The target is a dinitrogenase iron-molybdenum cofactor biosynthesis domain-containing protein.

Target sequence: MKRIALSCDGGFGLEASLSPHFGRCPFYVLVDVTDDQIAGFQVVKNPYFPNHQPGVIPQFIHSQKANVMIAGGMGPRAIDFFAQFGIDVATGVQGKVRDIVEAYLRGEIQGIVACEHHGQDHGCEEERR

Starting minibinder: SEEEKKKIIREILSELEKRKSSIENYGQKNGKKKGLNPSDVAAAEKEYKALWFAYEDLEELLQ

Predicted starting complex, target first:
């Protein structure tokens, strides 16, 4: 099972729009994926307001057990924090959450780090050695 | 007075919270449905984000 976190401008679950920024957004949607299909989702409020310390949002997303973070935009410091937590990131993405997750499952989302090219849903090489 | 200004700010914050909650409830009830009109979703998201930032700005004045 994989959990994908997406920054959102509203509490509309899979019908929500992806927010342009990973941390200046009112909600996150946590989408659970099993066997390359959406198994469920949760909507959570962002517990931090815009004036937060670096790292608090990546730590929050990690605490939600997310494996992937998808947002419209993200700075290099945030990318470093997500990498420290072992969370794959995708930026420069826009559209509806459902469409984005389905595109991710088809391998169509650009900006995900290279491990995806050999392992799409295949977990053998993902045992990360 | 300073206390009167803060009382007015708190009253505005209360109204913003009511409106934010109304949009949250709409999203919660309708977010599991397919076929929502994308324009209606976008409009609600835009309003909620504006209310969220307005709430933050006003809350700072109570510091």
């Amino acid at each position: 099972m994989k959990r994908i976190a997406l920054s959102c401008d509203g509490g509309f679950g899979l019908e929500a729009s992806l927010s342009p920024h990973f941390g200046r957004c009112p909600f996150y949607v946590l989408v659970d994926v099993t066997d390359d299909q959406i198994a469920g989702f949760q909507v959570v409020k962002n517990p931090y307001f815009p004036n937060h310390q670096p790292g608090v949002i990546p730590q929050f997303i990690h605490s939600q057990k997310a494996n992937v973070m998808i947002a419209g935009g993200m700075g290099p410091r945030a990318i470093d924090f997500f990498a420290q937590f072992g969370i794959d990131v995708a930026t420069g993405v826009q559209g509806k959450v459902r469409d984005i997750v389905e595109a991710y499952l088809r391998g169509e989302i650009q900006g995900i780090v290279a491990c995806e090219h050999h392992g799409q849903d295949h977990g053998c090489e993902e045992e990360r050695r | 007075s300073e206390e009167e200004k803060k009382k007015i700010i708190r009253e505005i914050l209360s109204e913003l919270e009511k409106r934010k909650s109304s949009i949250e409830n709409y999203g919660q009830k309708n977010g599991k449905k397919k076929g929502l009109n994308p324009s209606d979703v976008a409009a609600a998201e835009k309003e909620y984000k504006a209310l969220w930032f307005a709430y933050e700005d006003l809350e700072e004045l109570l510091q």

All structures and binding outcomes here are computed predictions, not measurements.

The first round changes the binder's Y to L at position 48, and computed binding goes down. In the starting design, our initial baseline, this tyrosine on helix 2 rests against the target's P26 and F27. With leucine, the binder cannot be placed reliably, which suggests that those two rings need a broad aromatic partner.

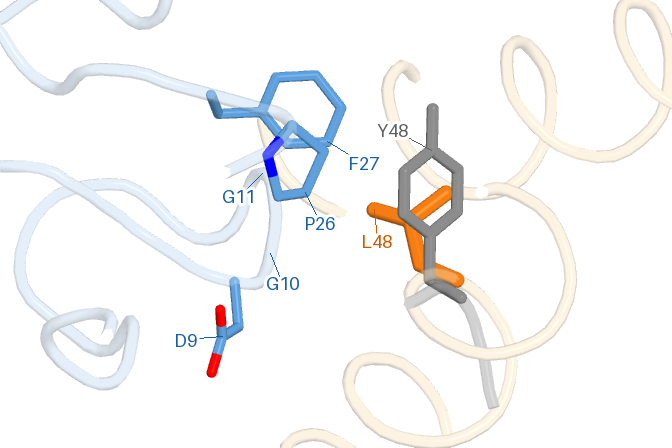
Y to L at position 48, with the old side chain in gray, the new in orange, and target residues including P26 and F27 in blue. These views use one predicted model apiece and draw its polar contacts as dashes; only those that persist from model to model count as bonds in the text.

Round two combines L to P at position 36 with W to F at position 52, a pair predicted to be deleterious. The loop leucine originally touches the target's E15, and the tryptophan on helix 2 meets the target's F49. The variant has no dependable docking position, and either replacement could be responsible.

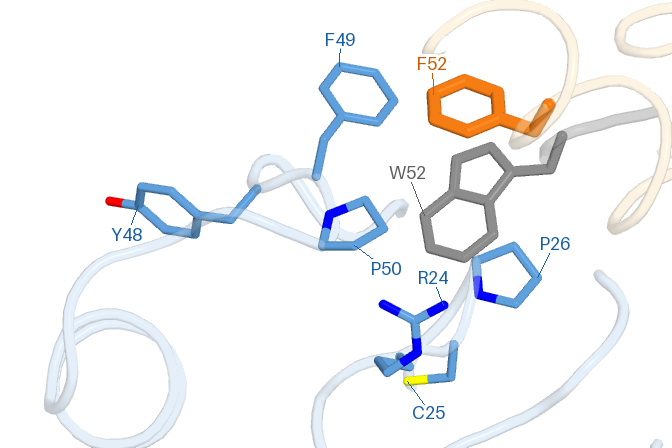
W to F at position 52, overlaid on the earlier pose near target F49 and P50.

With K to T at position 34, the design is expected to be a weaker binder. This loop lysine lies against the target's R98, so threonine removes a close pairing of positive charges, yet the modelled complex becomes uncertain. Perhaps the packing of lysine's long chain outweighs the repulsion.

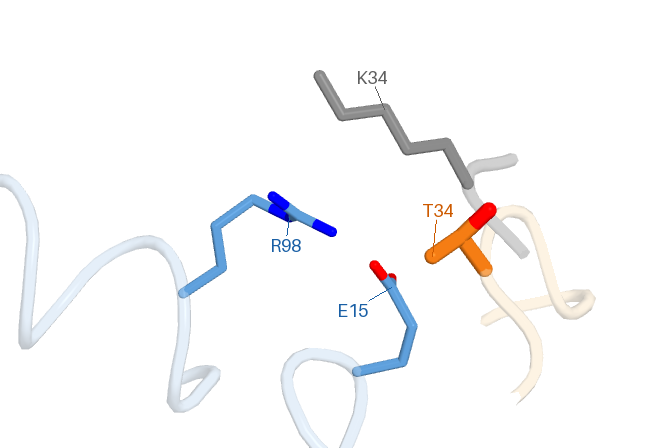
K to T at position 34, beside target E15 and R98.

Next come K to E at position 34 and Y to L at position 48, and computed binding falls. Glutamate could in principle attract the target's R98, but no convincing arrangement emerges. Since the leucine is already unfavorable alone, this says little about the charge reversal.

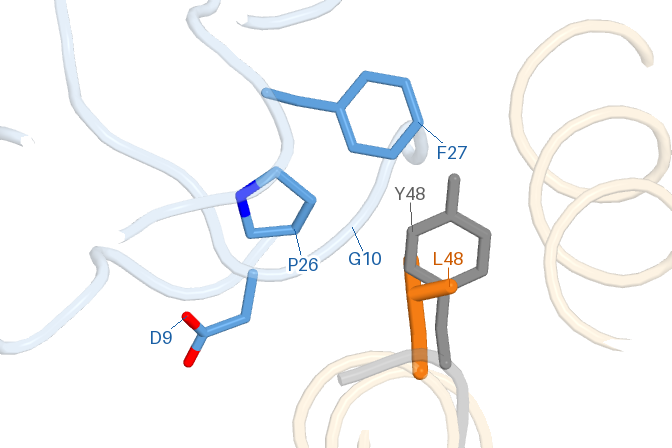
Y to L at position 48, with target D9, G10, P26 and F27.

Round five, G to M at position 27, is predicted to be beneficial. Glycine on helix 1 only grazes the target's G11 and F12, whereas methionine settles against G10, G11, F12 and F27. The binder's N30 and L36 also gain contact with the target's F12. A flexible, nonpolar side chain seems to fill unused space here, and this design becomes the baseline.

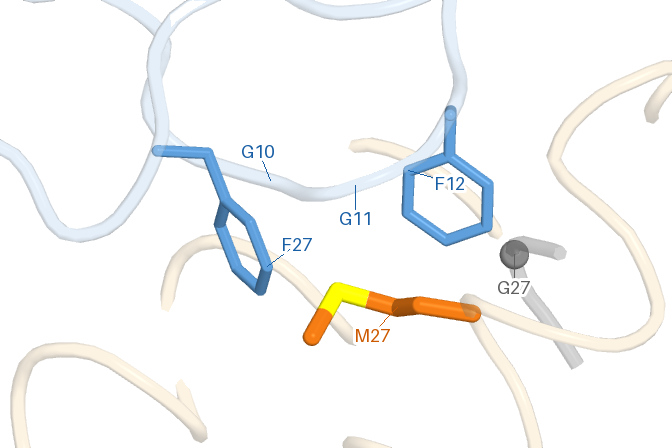
G to M at position 27, among target G10, G11, F12 and F27.

On its own, W to F at position 52 is predicted to be neutral. Tryptophan now covers the target's F49 and P50, while phenylalanine reaches only F49. The smaller ring apparently suffices, but the baseline keeps tryptophan.

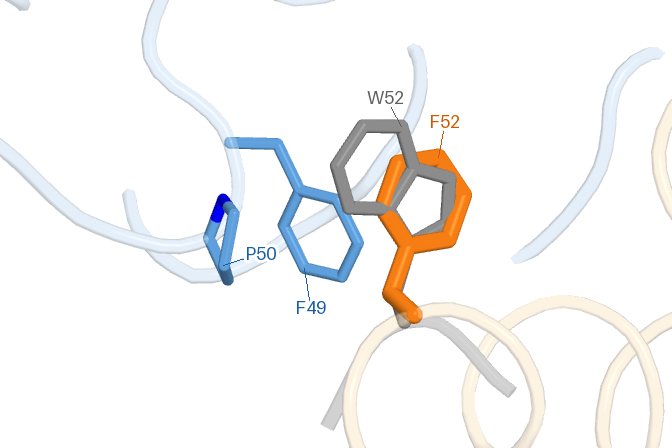
W to F at position 52, next to target F49 and P50.

Changing K to A at position 49 sends computed binding sharply down. This lysine on helix 2 lies against the target's D9 and P26 and forms a salt bridge with D9. With alanine, the binder finds no reliable placement. Both charge and bulk disappear at once, so this round cannot tell their contributions apart.

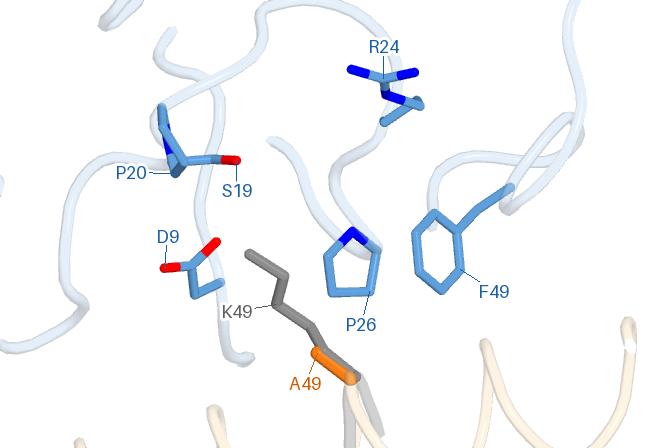
K to A at position 49, overlaid on the earlier pose near target D9 and P26.

Round eight pairs K to R at position 6 with W to F at position 52, leaving computed binding about level. Neither residue at position 6, on helix 1, makes lasting contact, and phenylalanine again keeps the target's F49 while losing P50. Neither replacement is carried forward.

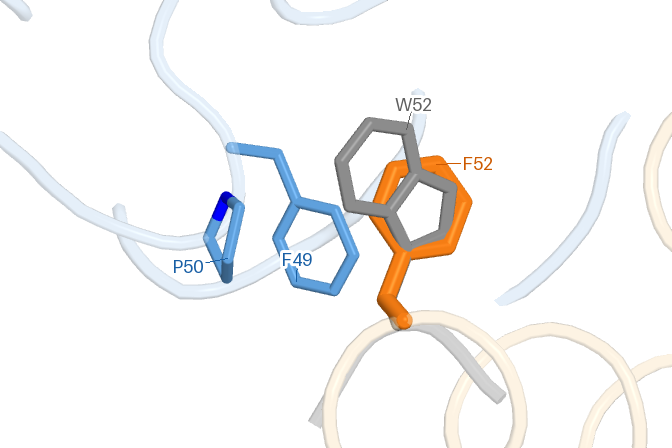
W to F at position 52, shown with target F49 and P50.

The replacement of L to G at position 36 is predicted to be deleterious. The baseline's leucine leans on the target's F12, while glycine holds no steady contact. Lost nonpolar packing is a likely cause, and a floppier loop may add to it.

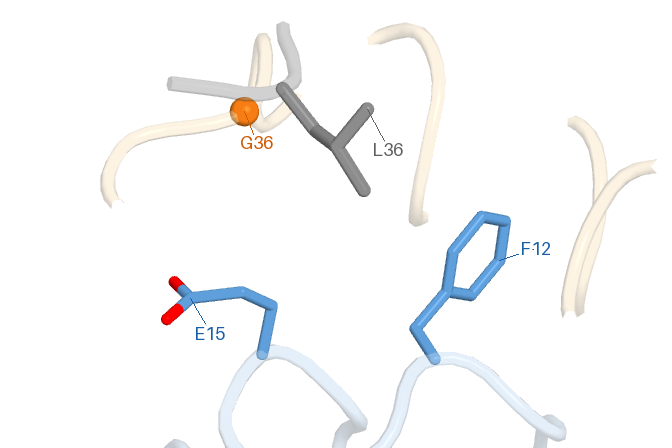
L to G at position 36, near target F12 and E15.

In round ten, G to V at position 31 gives what is expected to be a much stronger binder. Both loop residues merely brush the target's G11, F12, G13 and F41, with valine also just reaching V43. Such light contacts do not explain so large a gain, though valine may restrict the loop's shape. It joins M27 in the baseline.

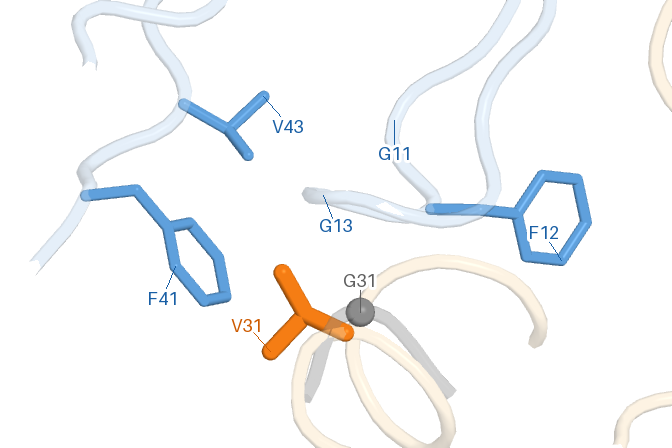
G to V at position 31, with target G11, F12, G13, F41 and V43.

When S to G at position 1 accompanies K to L at position 49, computed binding goes up. Position 1 has no stable contact before or after. Leucine gives up the salt bridge but still sits against the target's D9 and P26. Set beside the alanine result, this suggests that bulk matters more than charge here, although leucine is not tested alone. Both replacements enter the baseline.

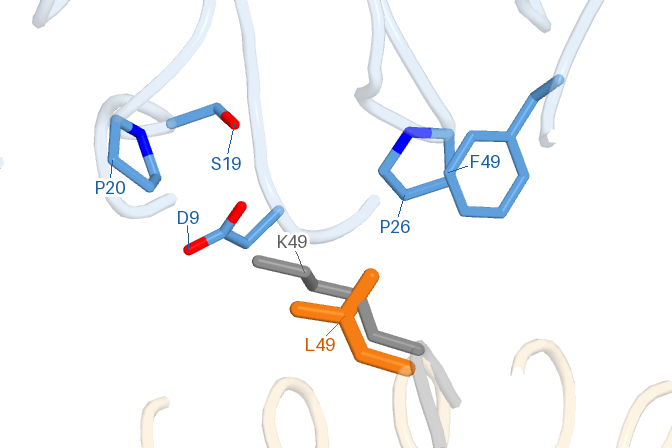
K to L at position 49, with target residues including D9 and P26.

Round twelve tries E to W at position 59, which is predicted to be neutral. Neither side chain engages the target from this spot late in helix 2, so the large ring presumably has nothing to grip. The baseline stays as it is.

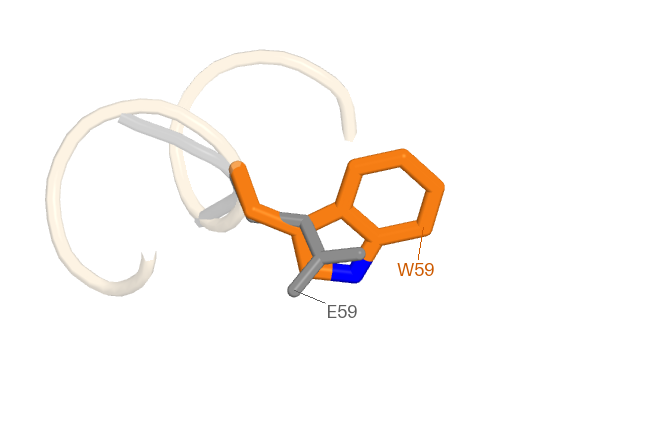
E to W at position 59, with no target residue close enough to draw.

After V to Y at position 41, the design is expected to be a far weaker binder. Valine on helix 2 is one of several binder residues gathered around the target's F12, and tyrosine leaves the docking unresolved. Its ring is probably too large for that space.

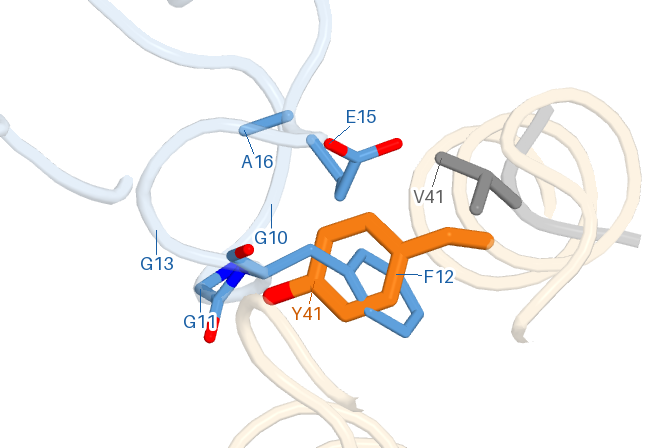
V to Y at position 41, overlaid on the earlier pose near target F12, E15 and A16.

Together, Y to F at position 26 and K to G at position 34 lower computed binding. On helix 1, phenylalanine preserves tyrosine's contact with the target's F12. In the loop, glycine loses the target's R98, and the binder's L36 slips off the target's E15. That points toward position 34, as does the earlier threonine, but a cost from removing tyrosine's hydroxyl remains possible.

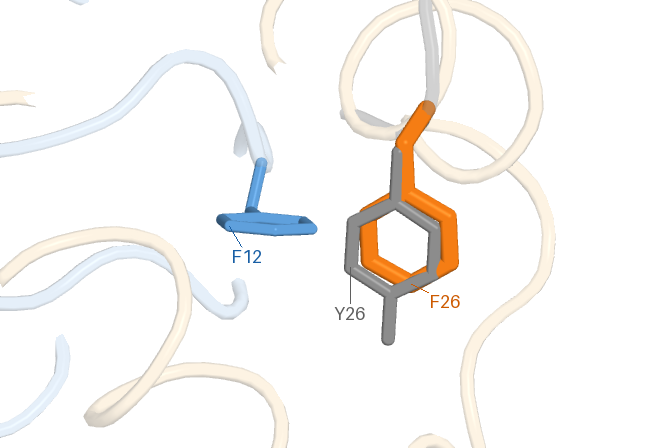
Y to F at position 26, beside target F12.

Round fifteen, L to H at position 36, is predicted to be strongly deleterious. Leucine spans the target's F12 and E15, whereas the histidine variant yields no trustworthy complex. A polar ring seems a poor substitute for nonpolar packing, in keeping with the glycine result.

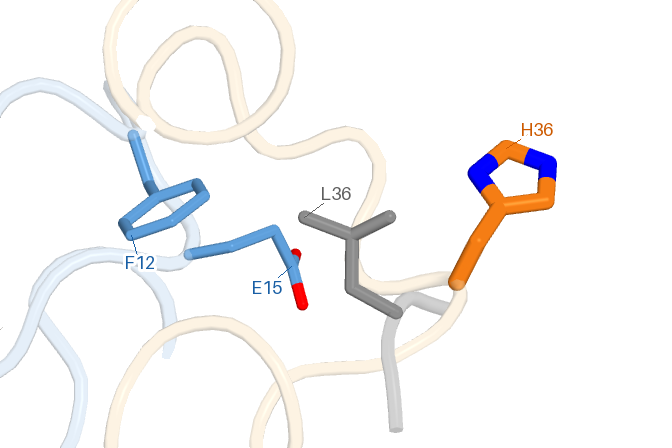
L to H at position 36, overlaid on the earlier pose with target F12 and E15.

With E to Q at position 24, computed binding drops steeply. The glutamate on helix 1 forms a salt bridge with the target's K45, and with glutamine the binder's placement is in doubt. The two side chains are similar in size, so the negative charge is probably what counts.

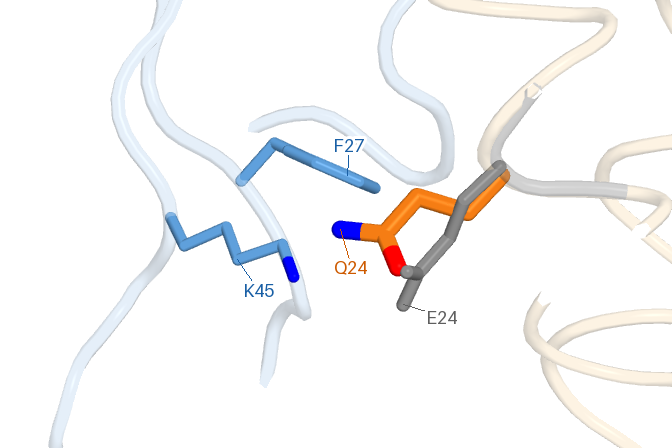
E to Q at position 24, overlaid on the earlier pose with target F27 and K45.

Changing V to Q at position 31 leaves computed binding essentially unchanged. In the current baseline valine rests on the target's V43, and glutamine does too, although the binder's K34 loses contact with the target's R98. The position appears to accept either a polar or a nonpolar side chain. Valine stays.

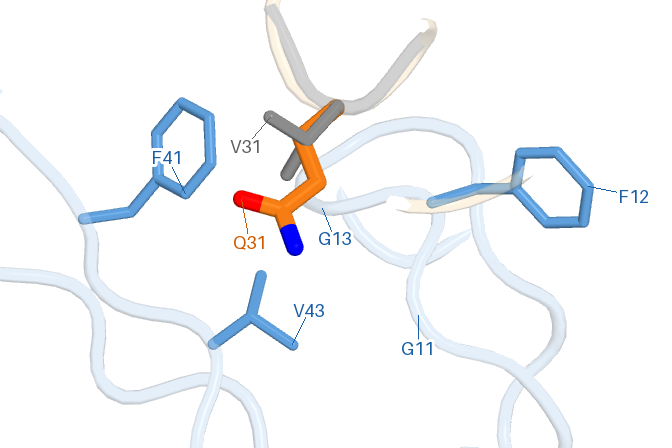
V to Q at position 31, with target residues including F12, F41 and V43.

The best design overall is the baseline from round eleven, carrying G1, M27, V31 and L49. It is expected to be a much stronger binder than the starting design.

Final sequence: GEEEKKKIIREILSELEKRKSSIENYMQKNVKKKGLNPSDVAAAEKEYLALWFAYEDLEELLQ

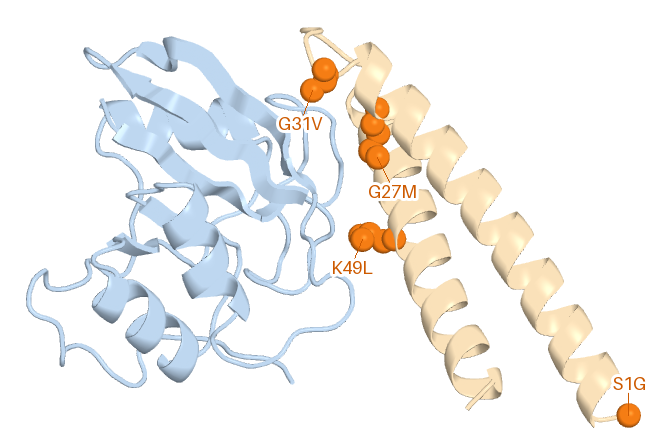
The whole final complex, with the target in pale blue, the binder in pale orange, and side chains that differ from the start as orange spheres.

Against this target, the predictions favor a snug, largely nonpolar collar around the target's F12, supplied by the binder's Y26, M27, N30, L36, V41 and A44. The binder's E45 adds to that packing and hydrogen bonds to the target's S17. Methionine at position 27 and valine at 31 both do better than glycine, and glutamine also serves at 31.

Along helix 2, the predictions favor tyrosine at 48 against the target's P26 and F27, a substantial side chain such as leucine at 49 against its D9 and P26, and either tryptophan or phenylalanine at 52 against its F49. Charges need judging one by one: the binder's E24 appears to need its salt bridge to the target's K45, the bridge to the target's D9 is dispensable, and the binder's K34 is worth keeping despite the target's nearby R98. The changes to avoid are a bulky ring at 41, glycine or histidine at 36, loss of the charge at 24, and trimming positions 34, 48 and 49 to threonine, leucine and alanine, respectively.